Mutations in an antibody Fv modeled against OsmC

The target was osmotically inducible protein OsmC from the Bacteroidota/Chlorobiota group, possibly a single domain of it. The site combined helical and loop residues. All structures here were computed, not measured, so read every binding effect as a prediction.

Target sequence: MGNGEAFSPTDLFATSLGICGITTIAIKMKDMDINFDNTAVRVEKHMTTDLPRKVAKVIVEYTFAQRINELYRDTIRKIAESCPVALSISPEVEKVYIYNFPDQLPLRFDFEIISPLSASTFI

Starting Fv: VH: QVQLVQSGAEVKKPGSSVKVSCKASGGTSEPHRISWVRQAPGQGLEWMGGINHGVDKANYAQKFQGRVTITADESTSTAYMELSSLRSEDTAVYYCARQSGILGPDGRLKPGETVIWGQGTTVTVSS VL: QSALTQPASVSASPGQSITISCTGTSSDIGGYDYVSWYQQHPGKAPKLLIFDVNERPSGVSHRFSGSKSGNTASLTISGLQAEDEADYYCASYLPRGRWVFGTGTKVTVL

In silico complex, binder last:
Amino acid sequence: MGNGEAFSPTDLFATSLGICGITTIAIKMKDMDINFDNTAVRVEKHMTTDLPRKVAKVIVEYTFAQRINELYRDTIRKIAESCPVALSISPEVEKVYIYNFPDQLPLRFDFEIISPLSASTFI
Amino acid sequence: QVQLVQSGAEVKKPGSSVKVSCKASGGTSEPHRISWVRQAPGQGLEWMGGINHGVDKANYAQKFQGRVTITADESTSTAYMELSSLRSEDTAVYYCARQSGILGPDGRLKPGETVIWGQGTTVTVSS
Amino acid sequence: QSALTQPASVSASPGQSITISCTGTSSDIGGYDYVSWYQQHPGKAPKLLIFDVNERPSGVSHRFSGSKSGNTASLTISGLQAEDEADYYCASYLPRGRWVFGTGTKVTVL
Repeated sequence: MGNGEAFSPTDLFATSLGICGITTIAIKMKDMDINFDNTAVRVEKHMTTDLPRKVAKVIVEYTFAQRINELYRDTIRKIAESCPVALSISPEVEKVYIYNFPDQLPLRFDFEIISPLSASTFI
Repeated sequence: QVQLVQSGAEVKKPGSSVKVSCKASGGTSEPHRISWVRQAPGQGLEWMGGINHGVDKANYAQKFQGRVTITADESTSTAYMELSSLRSEDTAVYYCARQSGILGPDGRLKPGETVIWGQGTTVTVSS
Repeated sequence: QSALTQPASVSASPGQSITISCTGTSSDIGGYDYVSWYQQHPGKAPKLLIFDVNERPSGVSHRFSGSKSGNTASLTISGLQAEDEADYYCASYLPRGRWVFGTGTKVTVL
């Protein structure tokens, strides 16, 4: 249960970036009949090590549940990285995107909390 | 230049099914859509449904929902249309059509500027 | 989805111009600029003449032109020639990849 811990405001900030990307893909490409349901979204939030304390970097990792033909992948990445949240946050926040396009459907989803830094994972 | 070659003419009895194939040759790997359009004798063109390249899910005209199944096999560059529970009014020429350039820069589905048609497959449904 | 309305037939002499209308609603012709026109000779598959209301594919004669006003699209054939005798269909491309064809117009060259 990723919500058994209290969410901080910066956890919600980082989570919003991850969710915005996949939501924007689904909206813009709704007529392509590509199924984006059950895409795993893993988010890592990295705070500054020096003052002032703020979000320094957000890593967003998407793992798609369906095989997606290579012809659509560049457009998918472009849409996610230019979603409204991505365009609205400070350019000082480093955004790192990782896209996992399986050759076959994953047999299960993994939910991971990663590293000594705070991370949030959504389905 | 892409060419679409369809399977041969079929004579069917009411209540049976027909499966028409549409094989692309000389095709590129660009995003495209295969649509199925039929034309009854002396009648106009009627869209039945379509499927985007590289996608498993097809969509259908409401009139044919539940009777038509459209699939594609990327390994053979072949699309298929199967129409079940045939009636005499299903007697028609069935065309596949390839719409290229369907992926807009914003990810939206476009009709494309290039449409290539197969030669047509005559399906006759008679008792 | 209802077919788009076209006149059943149009005839004219060689060298004349004709215009074929294609009337829909605000949900198709009036709402979207993905209007196309197809030519079909007897026994042949349709051939694309016009896309995006008024664009000609490579290899299509400039004698063919398209336009749209309100809920009506039009195809104009100028300098009518014998080979223009065929059936003509308008089409509107709608969201979710739907394709709606017109009722068709038979053009006769007198």

Numbering runs sequentially along each chain. Antibody residues are marked VH or VL, and unmarked residues belong to the target. Helices supplied K28, M29, L71, Y72, T75 and I79 to the site, and loops supplied D31, M32, D33, I34, R67 and N69.

In the starting model, VH P31 of CDR-H1 rested on L71. In CDR-H2, VH N52 hydrogen-bonded to the M32 backbone, the VH H53 backbone bonded to Y72, VH V55 packed against D33, I34 and Y72, and VH K57 lay against D33. Framework VH E74 engaged R67 and N69. In CDR-H3, VH L103 covered M32, Y72 and T75, and VH L109 met D31 and M32. The VL R96 backbone bonded to D31. Each mutant was compared with its parent, the best design up to that point.

In the VH G107I, VH L109I mutant, predicted recognition of the target was far poorer than in the parent. VH G107 had skimmed K28, M29, M32, T75 and I79, while VH L109 lay on D31 and M32. The mutant could not be placed reliably. Two β-branched residues may have crowded or reshaped CDR-H3, though their effects could not be separated.

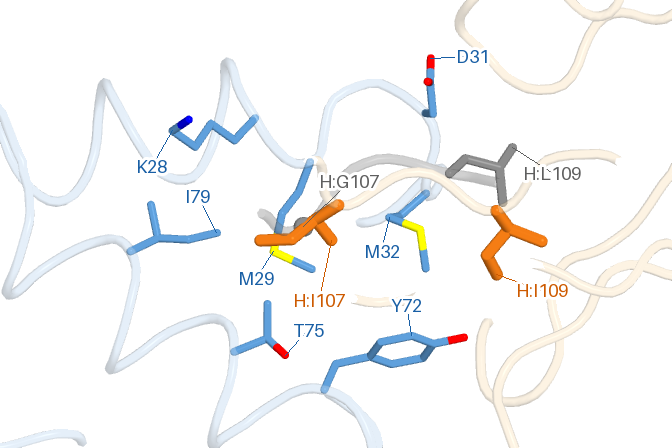
VH G107I and VH L109I near K28, M29, D31 and M32, with old side chains gray, new ones orange and target residues blue. Throughout, dashed lines are the polar contacts of just the one model drawn; only those that persist from model to model count as bonds in the text.

The VH N52A, VL P95E mutant was predicted to bind about as well as the parent. Alanine gave up the bond to the M32 backbone, and VL E95 only grazed D31, as the proline had. VH L109 left D31, but VH R33 bonded to its backbone and VH R108 settled against it, perhaps offsetting the losses. The parent was kept.

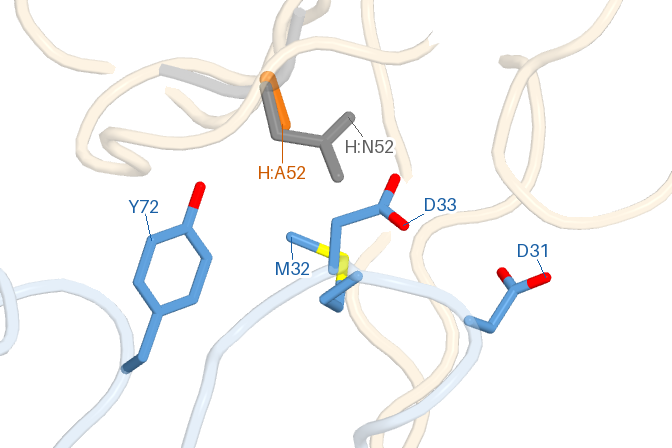
VH N52A with D31, M32, D33 and Y72.

The VH G104E mutant was built from the same parent and was computed to be the stronger binder. Like the glycine, this CDR-H3 glutamate only brushed T75. VH H53 gained packing on L71, while VH L109 and the VL R96 backbone lost their contacts with D31. No direct contact explained the gain, which may have come from a change in loop shape. This mutant became the parent.

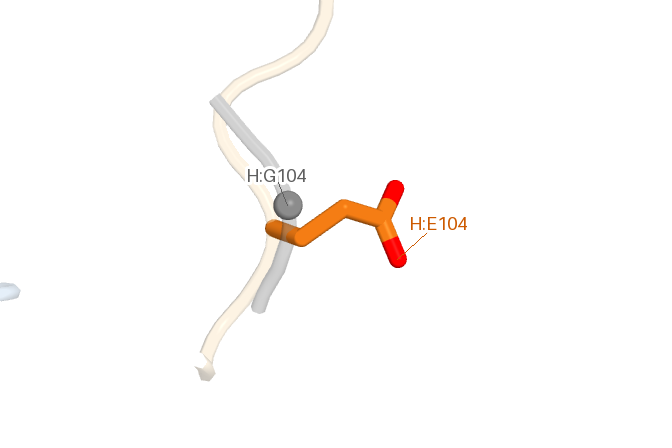
VH G104E, with no target residue near enough to draw.

With VH K110D, modeled recognition was much poorer than in the parent. Neither residue touched the target consistently, yet the bond from VH N52 to the M32 backbone disappeared. Reversing a charge in a CDR-H3 already carrying VH E104 and VH D106 may have disturbed the loop.

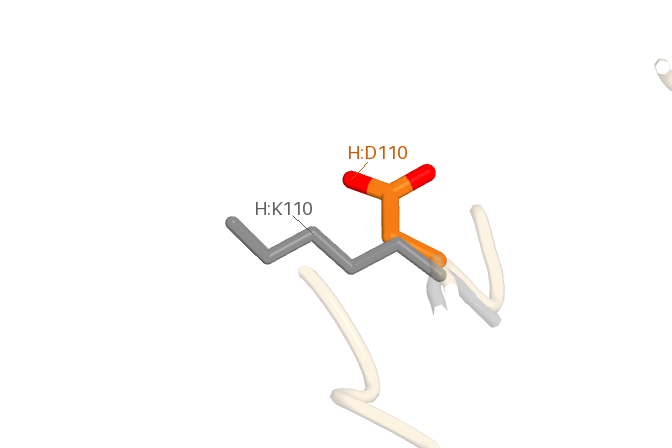
VH K110D, with no target residue within drawing range.

The VH N59Y, VH D106L mutant was expected to bind far less avidly than the parent. VH N59 had lightly touched D33, and VH D106 had sat at the edge of K28 and I79. With larger, more hydrophobic residues at both places, no dependable complex emerged. Either mutation could have been responsible.

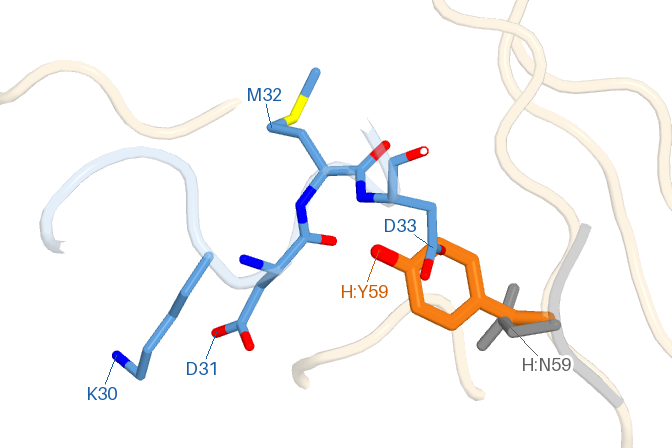
VH N59Y beside K30, D31, M32 and D33, overlaid on the parent's pose.

Made from the same parent, the VH D56L mutant was predicted to be the weaker binder. The CDR-H2 aspartate had just reached R67, whereas leucine made no lasting contact, and VH N52 lost its bond to M32. A negative charge probably suited the nearby arginine even without close pairing.

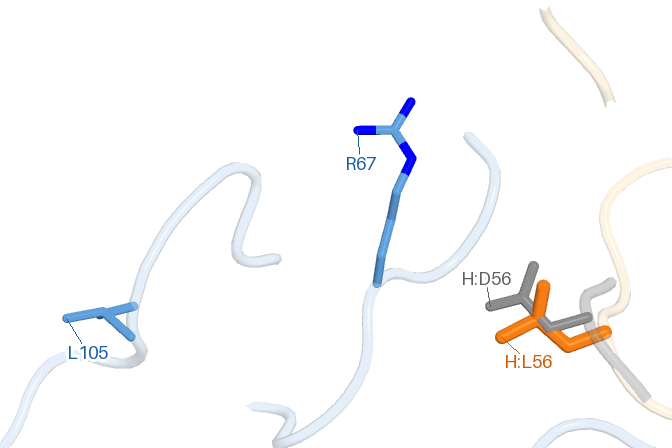
VH D56L with R67 and L105 of the target.

In the VH K57Y mutant, predicted recognition was roughly equal to the parent's. Lysine had lain against D33, while tyrosine packed against N35 and hydrogen-bonded to Q66. This looked like an even exchange of contacts, and the lysine was retained.

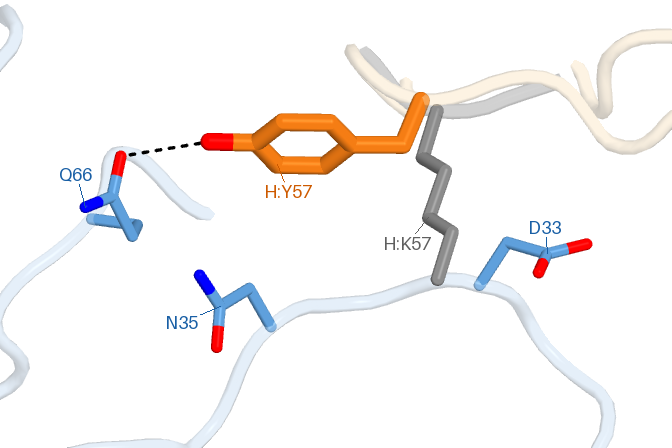
VH K57Y with D33, N35 and Q66.

The VH P31S, VH D56N mutant was computed to bind much less avidly than the parent. Serine scarcely reached L71, where the proline ring had packed, and asparagine lost the light contact with R67. VH L103 gained packing on M32. Losing a nonpolar contact and losing a complementary charge were both plausible causes.

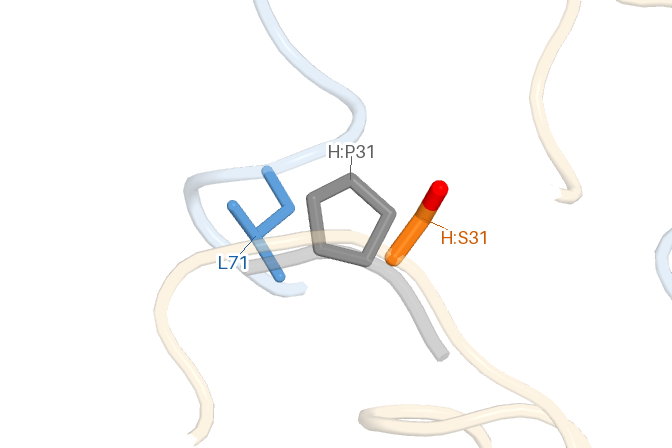
VH P31S next to L71.

The VH H53W, VL R96G mutant came out as a stronger predicted binder than its parent. Tryptophan kept the backbone bond to Y72 but not the histidine's packing on L71. In this parent VL R96 had lain against D31 and formed a salt bridge with D33, whereas glycine only grazed D31. VH N59 now hydrogen-bonded to D33, possibly because the arginine had made way. Neither mutation could be credited alone, and both passed into the new parent.

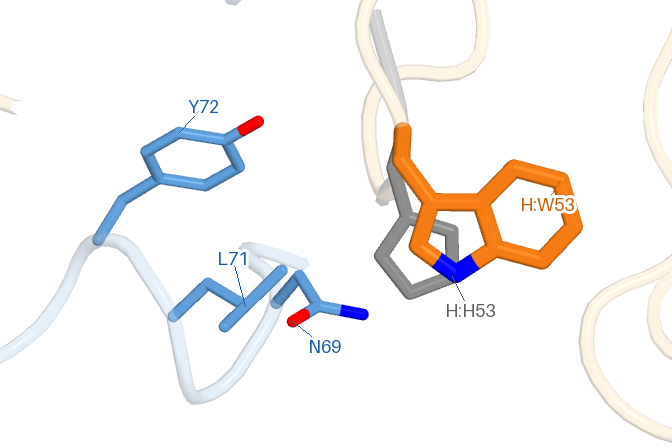
VH H53W with N69, L71 and Y72.

In the VH G54Y mutant, predicted recognition fell far below the parent's. The glycine had sat close to R67, N69 and Y72 with little contact, and the mutant had no reliable placement. The CDR-H2 turn probably lacked room for a ring or needed glycine's backbone freedom.

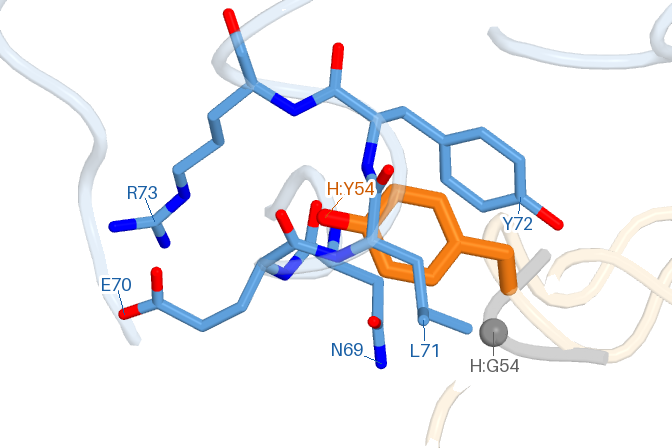
VH G54Y among N69, L71, Y72 and R73, overlaid on the parent's pose.

The VH G107W mutant was expected to bind far less avidly than the parent. Tryptophan replaced the glycine that skimmed K28, M29, M32, T75 and I79, and no credible complex was obtained. This single mutation suggested that CDR-H3 passed too close to the helices to carry bulk there.

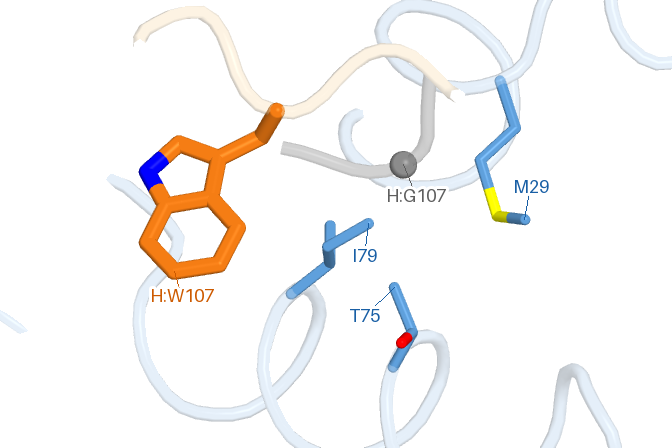
VH G107W with M29, T75 and I79, overlaid on the parent's pose.

Built from the same parent, the VH P31I, VH G107I mutant was by far the weaker binder in the prediction. VH I31 added Y72 to the proline's contact with L71, and VH I107 pressed against K28, M29 and M32, which glycine had only skimmed. However, VH N59 lost its bond to D33, VH E74 its salt bridge with R67, and VH L103 its packing on Y72. The added bulk seemed to buy local contact by shifting the rest of the interface.

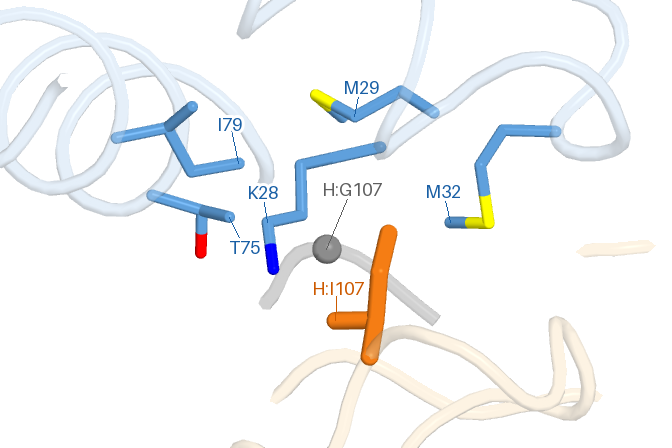
VH G107I with K28, M29, M32, T75 and I79.

With VH N52A and VL G96R, modeled recognition was poorer than in the parent. Alanine again gave up the bond to the M32 backbone. The restored arginine regained its contact with D31 and salt bridge with D33, while VH N59 lost D33, consistent with competition for that aspartate. VH N52A had been tolerated alongside VL P95E, so the decline could not be pinned on it alone.

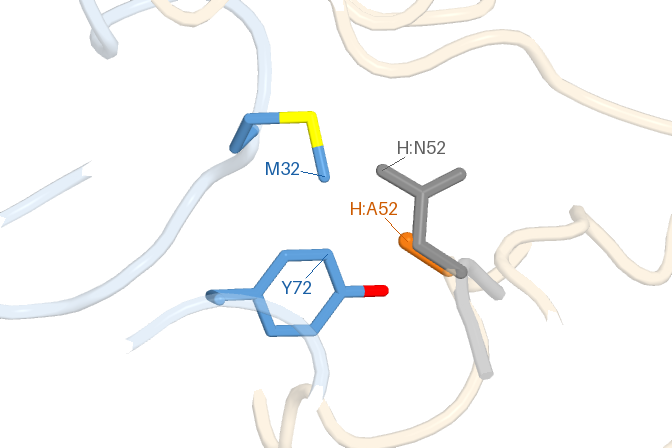
VH N52A with M32 and Y72.

The VH R108N, VH L109G mutant was predicted to bind much less avidly than the parent. VH R108 had lightly touched K28 and M32, and VH L109 had packed against M32. The mutant's position on the target was uncertain. Uncovering the methionine and loosening CDR-H3 may both have contributed.

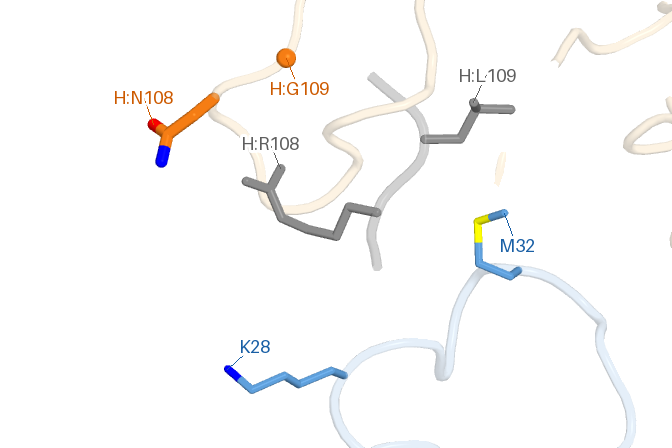
VH R108N and VH L109G with K28 and M32, overlaid on the parent's pose.

The VH V55T, VH D56N mutant, from the same parent, was computed to be much the weaker binder. VH V55 had nestled against D33, I34 and Y72, and VH D56 by now formed a salt bridge with R67. No trustworthy complex remained. Both replacements nearly preserved shape, which pointed to chemistry: a hydroxyl in a largely nonpolar spot, a lost charge, or both.

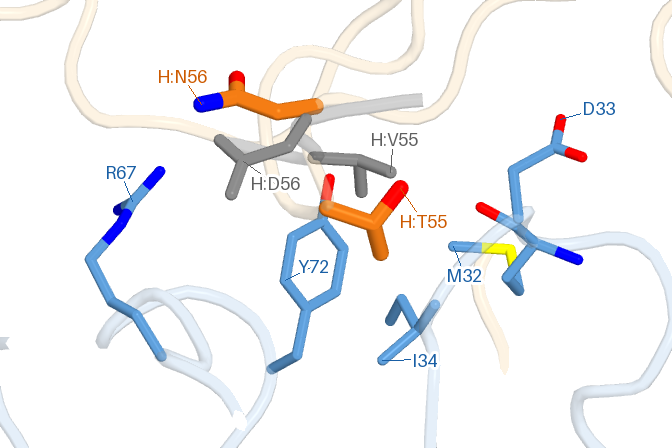
VH V55T and VH D56N with D33, I34, R67 and Y72, overlaid on the parent's pose.

In the VH E30D, VH V55E mutant, predicted recognition was far poorer than in the parent. VH E30 had only brushed L71, while VH V55 had packed against D33, I34 and Y72. The mutant found no settled placement. A carboxylate against I34 and beside acidic D33 seemed the likelier cause, although it was not tested alone.

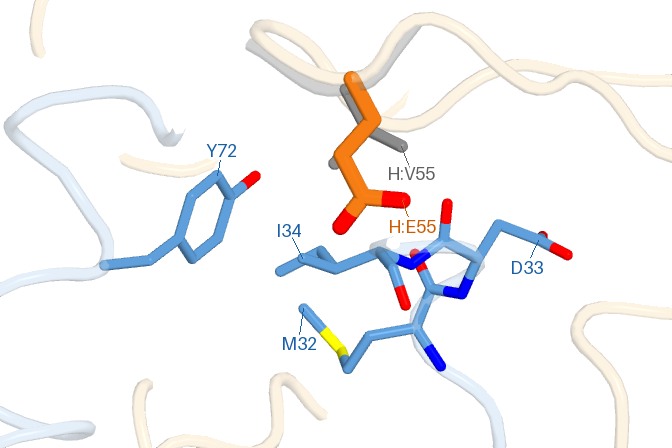
VH V55E with M32, D33, I34 and Y72, overlaid on the parent's pose.

The best design overall carried VH G104E, VH H53W and VL R96G. It was predicted to bind far better than the starting Fv, with a confidently modeled interface.

Final Fv: VH: QVQLVQSGAEVKKPGSSVKVSCKASGGTSEPHRISWVRQAPGQGLEWMGGINWGVDKANYAQKFQGRVTITADESTSTAYMELSSLRSEDTAVYYCARQSGILEPDGRLKPGETVIWGQGTTVTVSS VL: QSALTQPASVSASPGQSITISCTGTSSDIGGYDYVSWYQQHPGKAPKLLIFDVNERPSGVSHRFSGSKSGNTASLTISGLQAEDEADYYCASYLPGGRWVFGTGTKVTVL

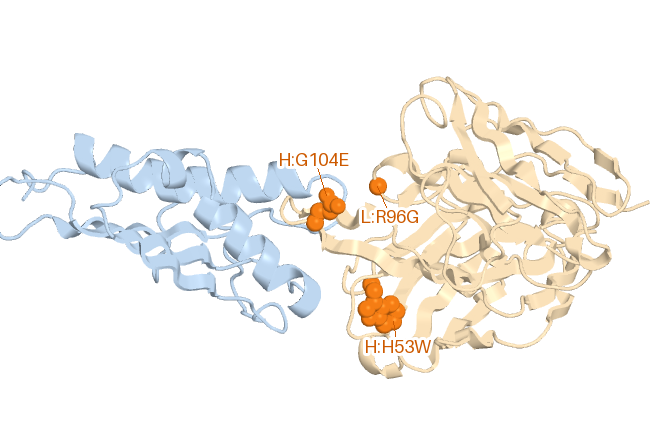
The whole final complex, with the target pale blue, the Fv pale orange and side chains that differ from the start as orange spheres.

For this target, the predictions favored an interface carried by VH. Its nonpolar contacts came from VH P31 on L71, VH V55 against I34 and Y72, VH L103 on Y72 and T75, and VH L109 on M32. Acidic VH D56 and VH E74 paired with R67, the latter also bonding to N69. Amides at VH N52 and VH N59 bonded to the M32 backbone and to D33, and the VH W53 backbone bonded to Y72. Glutamate was favored over glycine at VH 104, as was VH W53 together with VL G96, while VH 57 accepted lysine or tyrosine. The predictions argued against bulk in place of VH G54 or VH G107, removing the charge of VH D56 and reversing that of VH K110. On the less direct evidence of paired mutations, they also disfavored polar residues at VH 55 and replacing VH P31 or VH L109.